Q: How does a binder grip a site where an exposed strand and hydrophobic side chains lie among acidic residues? The target is a Roadblock/LAMTOR2 domain-containing protein from Gammaproteobacteria.

Its sequence: MQLDDLKQKILTIANKEYPGVALIEFEDNKIVSLSEYDIEDVIKALTELQDNAFLINAIRIGTDQTVSFGHLEITAKGRSFLK

The starting 82-residue minibinder: SEEEVEVEAEAPAEYRVVVKLERSGDYFNLAIVVRRRGEERPVPFYYRVPEDVFVRELRRIEREIERERPGLRIRLRAVRRQ

Computed backbone of the complex, before any changes:
């Protein structure tokens, strides 16, 4: 499985805080630690990483399409994949 | 601009709450950051909410926050500014 630059950056940020979690923070309609990326691209990346079990508790999309952001918590699978 | 939407929050006295709302196309980016008195780190809640369901979704967000943090009975109200 191959990760693009955005997904690799997300996992790197999360891994730096392991065994804790990294925060997801908004500023100026951007996610602060990922401000060079459009928020829609970040949402898609978080969803894919979570769906593949590299992250947990990062994102939830409700039936009304409201997106709830959590935090960046890397799994053992995600840490193994970085190495 | 001419129609500005804001969100006001009420929470139990042991909490300080900061709410920020930014429009992003057909969505609102809503940040709700709470800090319990005596605690070092704030707890953030971040949502991206479609404009057309925003008022209804505030009720869902209230319930979600209370579920995540029992005892944090937050009330969110959309207000229209000028």

A: It has to satisfy backbone hydrogen bonds and cover greasy surface while accommodating negative charge. The binder's fourth strand pairs with target Val67 and Phe69, its helix faces target Asp64, and its second strand meets the target's Asp28–Asn29 loop. All structures and binding effects here are computed, not measured.

Q: What does Tyr47Phe/Pro50Asn do to the fourth strand in the first round?

A: It is predicted to be severely damaging. Binder Tyr47 rests against target Ser68, and binder Pro50 against target Gln65 and Thr66. The variant has no reliable placement, so the starting design remains the incumbent, the best so far.

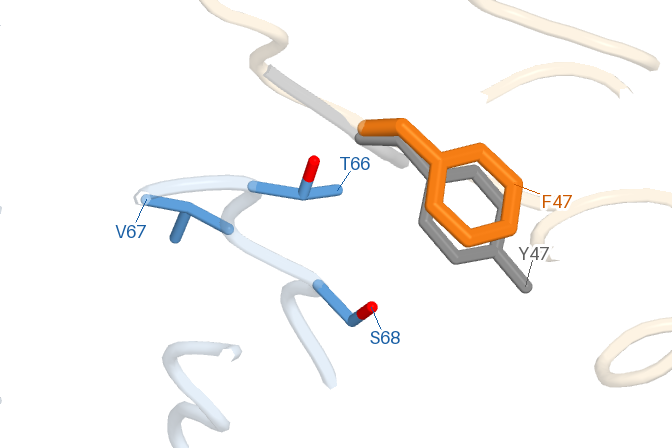
Tyr47Phe beside target Thr66, Val67 and Ser68, with the old side chain gray, the new one orange and target residues blue. These views use one predicted model apiece and draw its polar contacts as dashes; only those that persist from model to model count as bonds in the text.

Q: And Arg48Asp/Pro50Thr?

A: Heavy damage is predicted. Binder Arg48 touches target Ile39 and Val67 and forms a salt bridge with target Glu40. Aspartate could repel that glutamate, but the proline also goes, and the variant's position is uncertain.

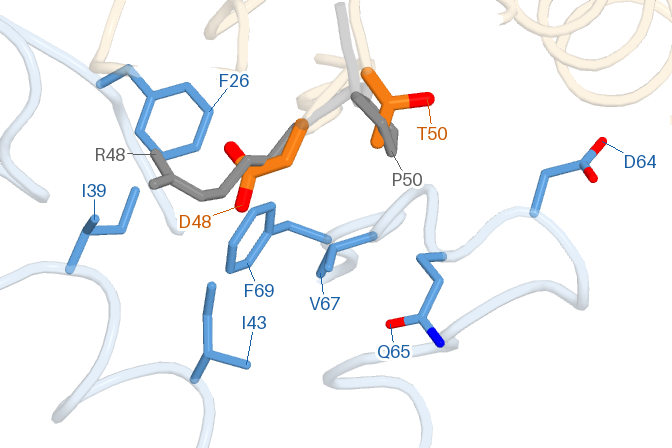
Arg48Asp/Pro50Thr overlaid on the incumbent's pose, near target Ile39, Gln65 and Val67.

Q: What about Tyr47Ala/Arg67Lys?

A: This pair is predicted to be very damaging, leaving no dependable complex. Alanine removes the ring that meets target Ser68, while lysine keeps a positive charge on the helix where the incumbent approaches the target's Arg60.

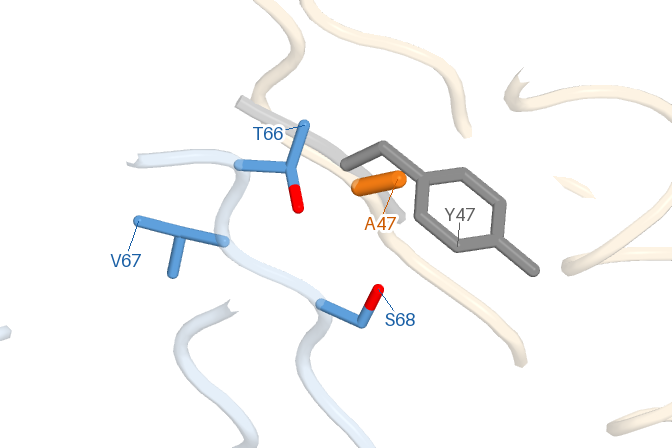
Tyr47Ala with target Thr66, Val67 and Ser68.

Q: How does Arg23Tyr/Pro50Tyr fare?

A: The prediction is severely damaging, with no convincing placement. Binder Arg23 bonds to target Asn29 through its backbone, which tyrosine could also do. A bulky ring may fit poorly in the proline's place, though neither mutation is isolated.

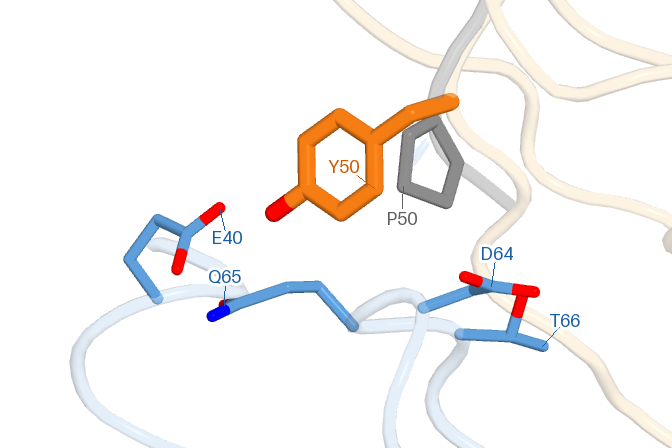
Pro50Tyr overlaid on the incumbent's pose, near target Asp64, Gln65 and Thr66.

Q: What comes of Val49Ile/Arg56Met?

A: It is predicted to be damaging. Either side chain at binder position 49 only grazes target Thr66. Methionine gives up a salt bridge from the helix to target Asp64, the likelier cost, and binder Glu22 also stops packing against target Asp28.

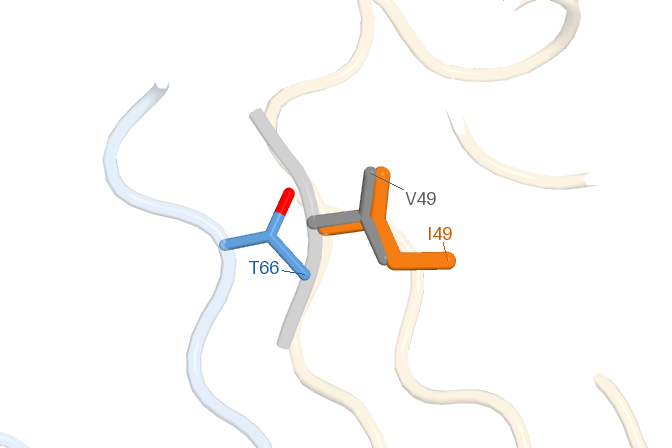
Val49Ile beside target Thr66.

Q: And Tyr46Arg/Glu57Thr?

A: These are predicted to be tolerated, with little change, so the incumbent stays. Arginine keeps the tyrosine's contacts with target Ile24, Glu25, Phe26 and Phe69, adding a salt bridge to Glu25 and a hydrogen bond to the Ile24 backbone. On the helix, threonine removes a negative charge near target Asp64 but trades a hydrogen bond to target Thr66 for packing. Gains and losses may cancel.

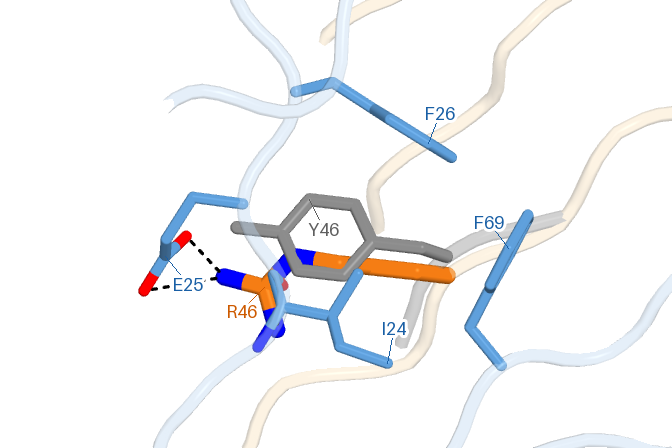
Tyr46Arg among target Ile24, Glu25, Phe26 and Phe69.

Q: What happens with Arg48Thr/Val49Phe?

A: The round is predicted to be highly damaging, and no trustworthy pose emerges. Threonine cannot supply the salt bridge to target Glu40, and phenylalanine adds bulk where valine hardly reaches the target. Either could be responsible.

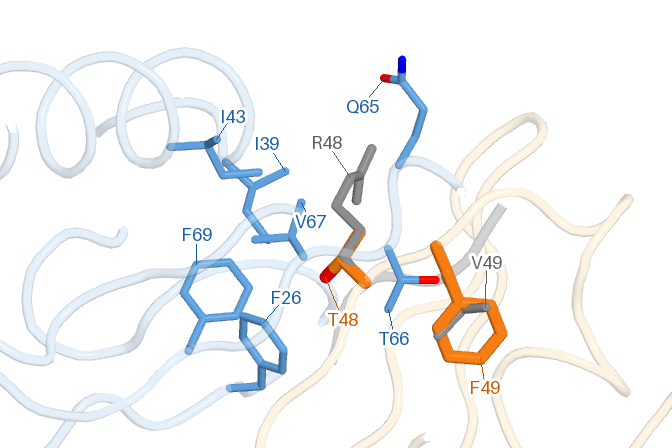
Arg48Thr/Val49Phe overlaid on the incumbent's pose, near target Ile39, Thr66 and Val67.

Q: And Glu22Leu/Arg48Lys?

A: Severe damage is predicted, with the complex unresolved. Lysine preserves the charge but has less reach than arginine. Leucine lacks the carboxylate with which binder Glu22 bonds to the backbone of target Asp28 and Asn29, so lysine cannot take the blame alone.

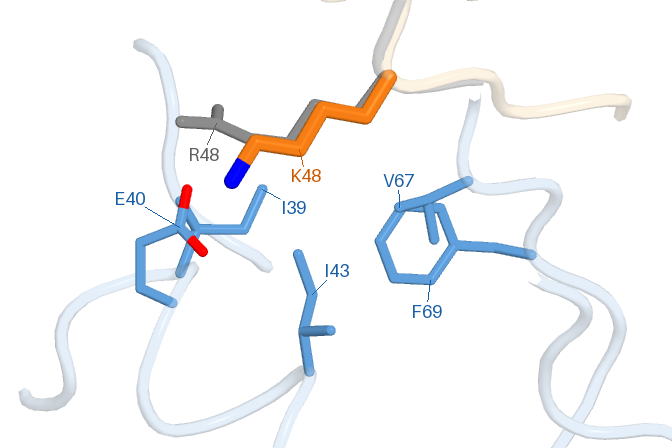
Arg48Lys overlaid on the incumbent's pose, near target Ile39, Glu40 and Val67.

Q: What does Arg23Ser/Tyr47Asp give?

A: A strongly damaging prediction, without a credible pose. Serine could keep the backbone bond to target Asn29, so suspicion falls on swapping the ring beside target Ser68 for a short acid.

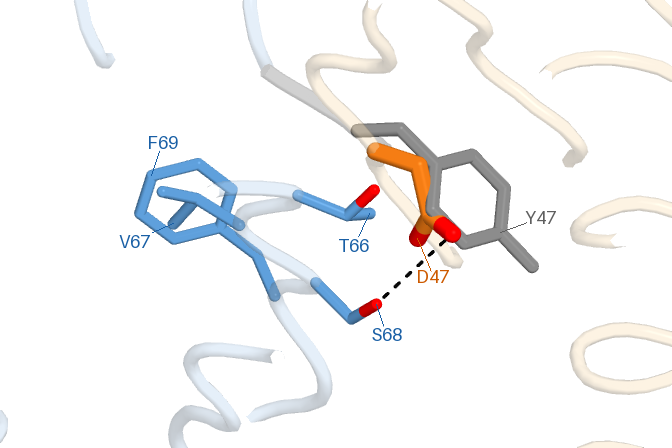
Tyr47Asp along target Thr66 to Phe69.

Q: How about Ser24Asp/Arg60Lys?

A: It is predicted to be strongly advantageous and becomes the incumbent. On the second strand, aspartate packs against target Asn29, which serine only brushes. On the helix, lysine retains arginine's salt bridge to target Asp64. The closer loop contact may help, but these small differences do not fully explain so large a gain.

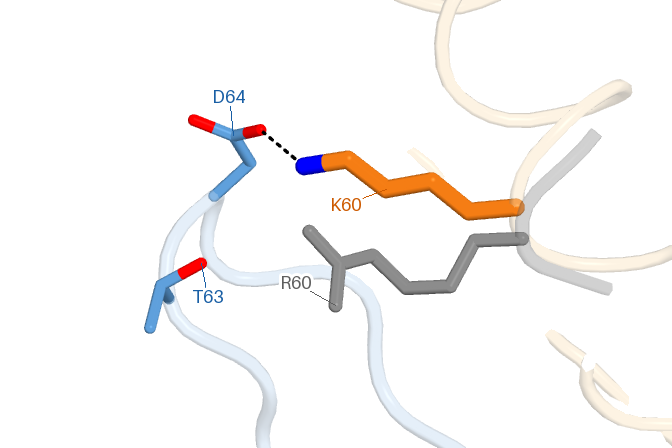
Arg60Lys beside target Thr63 and Asp64.

Q: What does Arg48Gln/Glu57Gln do to that incumbent?

A: It is predicted to be very damaging. Binder Gln48 keeps the backbone pairing with target Val67 but loses target Ile39 and Glu40. Binder Gln57 hydrogen-bonds to target Asp64 instead of Thr66, and binder Arg56 loses its bridge to that aspartate. Neutral amides seem poor compensation for the lost ion pairs.

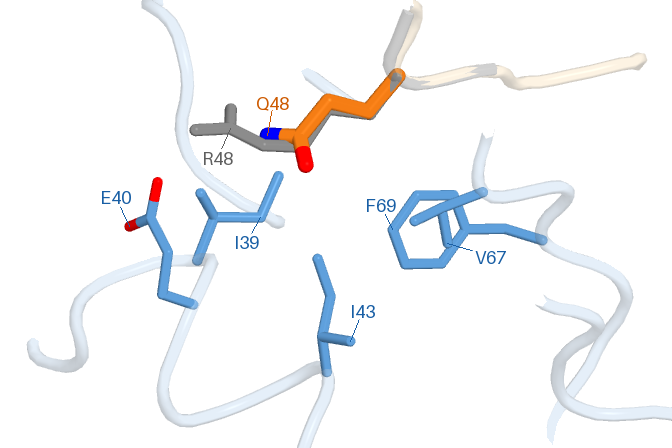
Arg48Gln with target Ile39, Glu40 and Val67.

Q: And Ala31Ser/Tyr46Leu?

A: Predicted to be highly advantageous, both mutations join the incumbent. Leucine keeps the packing against target Ile24, Glu25, Phe26 and Phe69, and the backbone bond to Phe69. The new serine on the third strand just reaches target Phe26. A smaller hydrophobe may fit this patch better, but the contacts change little and the credit cannot be divided.

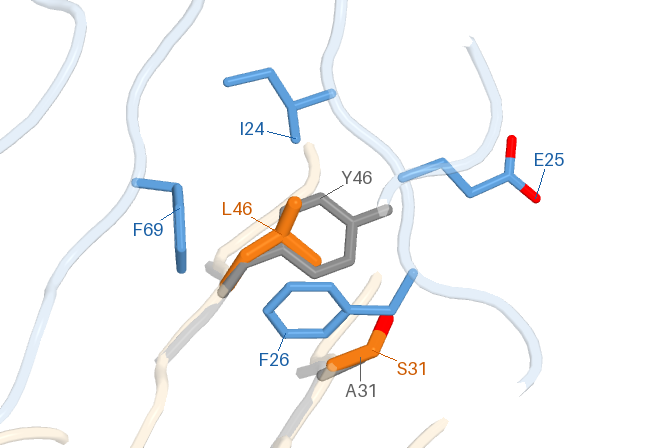
Ala31Ser/Tyr46Leu with target Ile24, Glu25, Phe26 and Phe69.

Q: What follows from Arg48Thr/Glu57His?

A: The pair is predicted to be damaging. Threonine holds the backbone bond to target Val67 but surrenders target Ile39 and Glu40. Histidine hydrogen-bonds to target Asp64, and both it and binder Val49 lean on target Thr66, apparently without making up the loss.

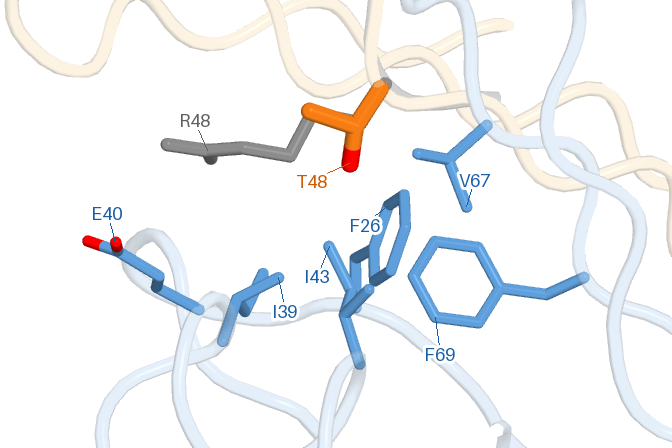
Arg48Thr with target Ile39, Glu40 and Val67.

Q: And Tyr27Arg/Glu57Arg?

A: This is predicted to be advantageous, giving a new incumbent. Binder Arg57 replaces a like charge beside target Asp64 with a salt bridge, and packs against both that residue and target Thr66. Binder Val53 now touches the aspartate too, while binder Lys60 loses its bridge. Position 27 on the third strand goes from grazing target Glu40 to no stable contact, so the charge reversal is the more plausible cause.

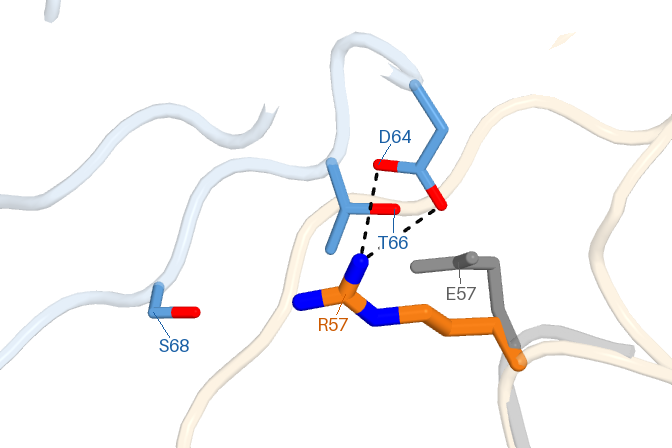
Glu57Arg with target Asp64, Thr66 and Ser68.

Q: How does Asp24Tyr/Arg48Met turn out?

A: It is predicted to be severely damaging, with no reliable placement. Methionine is long but cannot pair with the charge of target Glu40, and tyrosine may crowd the loop at target Asn29.

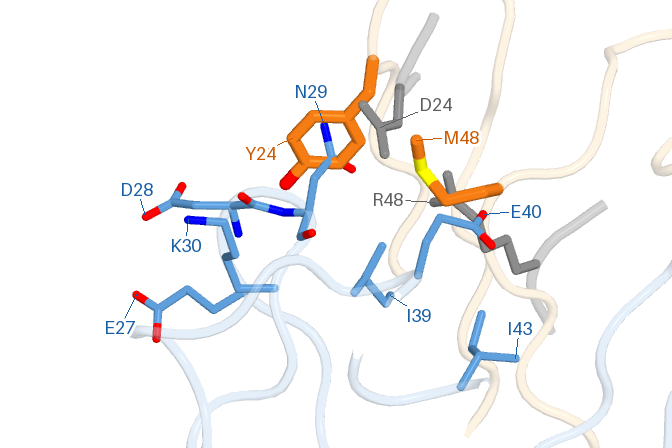
Asp24Tyr/Arg48Met overlaid on the incumbent's pose, near target Asp28, Asn29, Ile39 and Glu40.

Q: And Lys20Phe/Asp24Leu?

A: Heavy damage is predicted. Phenylalanine loses the lysine's hydrogen bond to the backbone of target Phe26, and leucine scarcely meets target Asn29. Binder Glu22 and Arg23 lose hydrogen bonds to target Asp28 and Asn29 respectively, and binder Arg48 leaves target Ile39. The second strand's polar network seems to loosen as a unit.

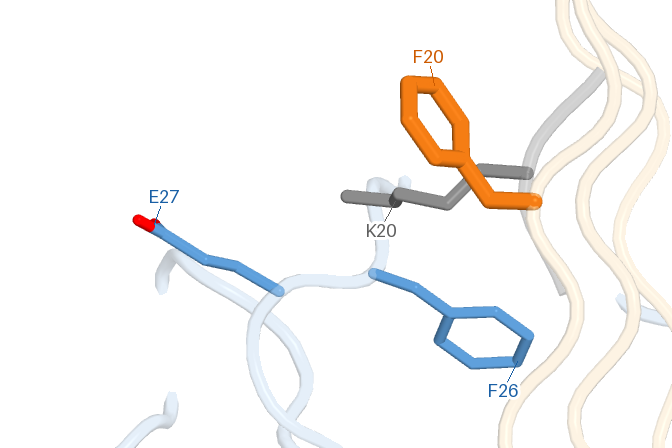
Lys20Phe beside target Phe26 and Glu27.

Q: Which design is best overall?

A: The one carrying Ser24Asp/Tyr27Arg/Ala31Ser/Tyr46Leu/Glu57Arg/Arg60Lys. Its interface is confidently modelled, and its predicted binding is far better than the starting design's.

Its sequence: SEEEVEVEAEAPAEYRVVVKLERDGDRFNLSIVVRRRGEERPVPFLYRVPEDVFVRRLRKIEREIERERPGLRIRLRAVRRQ

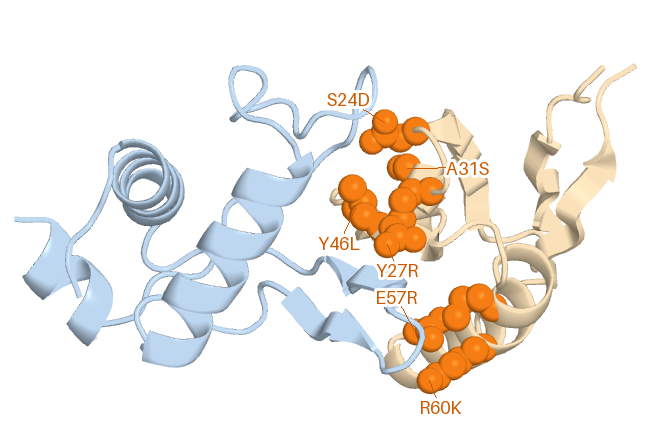
The final complex, with the target pale blue, the binder pale orange and side chains that differ from the start as orange spheres.

Q: So what does this target want from a binder?

A: The predictions favor a strand paired with target Phe69 and Val67 through binder positions 46 and 48. Position 46 suits a side chain that covers the patch around target Phe26: leucine features in the best design, and arginine appears tolerated. At 48 they favor arginine, reaching target Ile39 and Glu40, with binder Tyr47 and Pro50 lying along the target strand. Every round replacing one of those three is predicted to be damaging, although each involves a second mutation.

On either side, they favor positive charge on the helix facing target Asp64, as with binder Arg57, and polar binder residues Lys20, Glu22 and Asp24 along the target's Phe26–Asn29 loop. They argue against large hydrophobes on that polar edge, and against giving up salt bridges on the assumption that backbone pairing will suffice.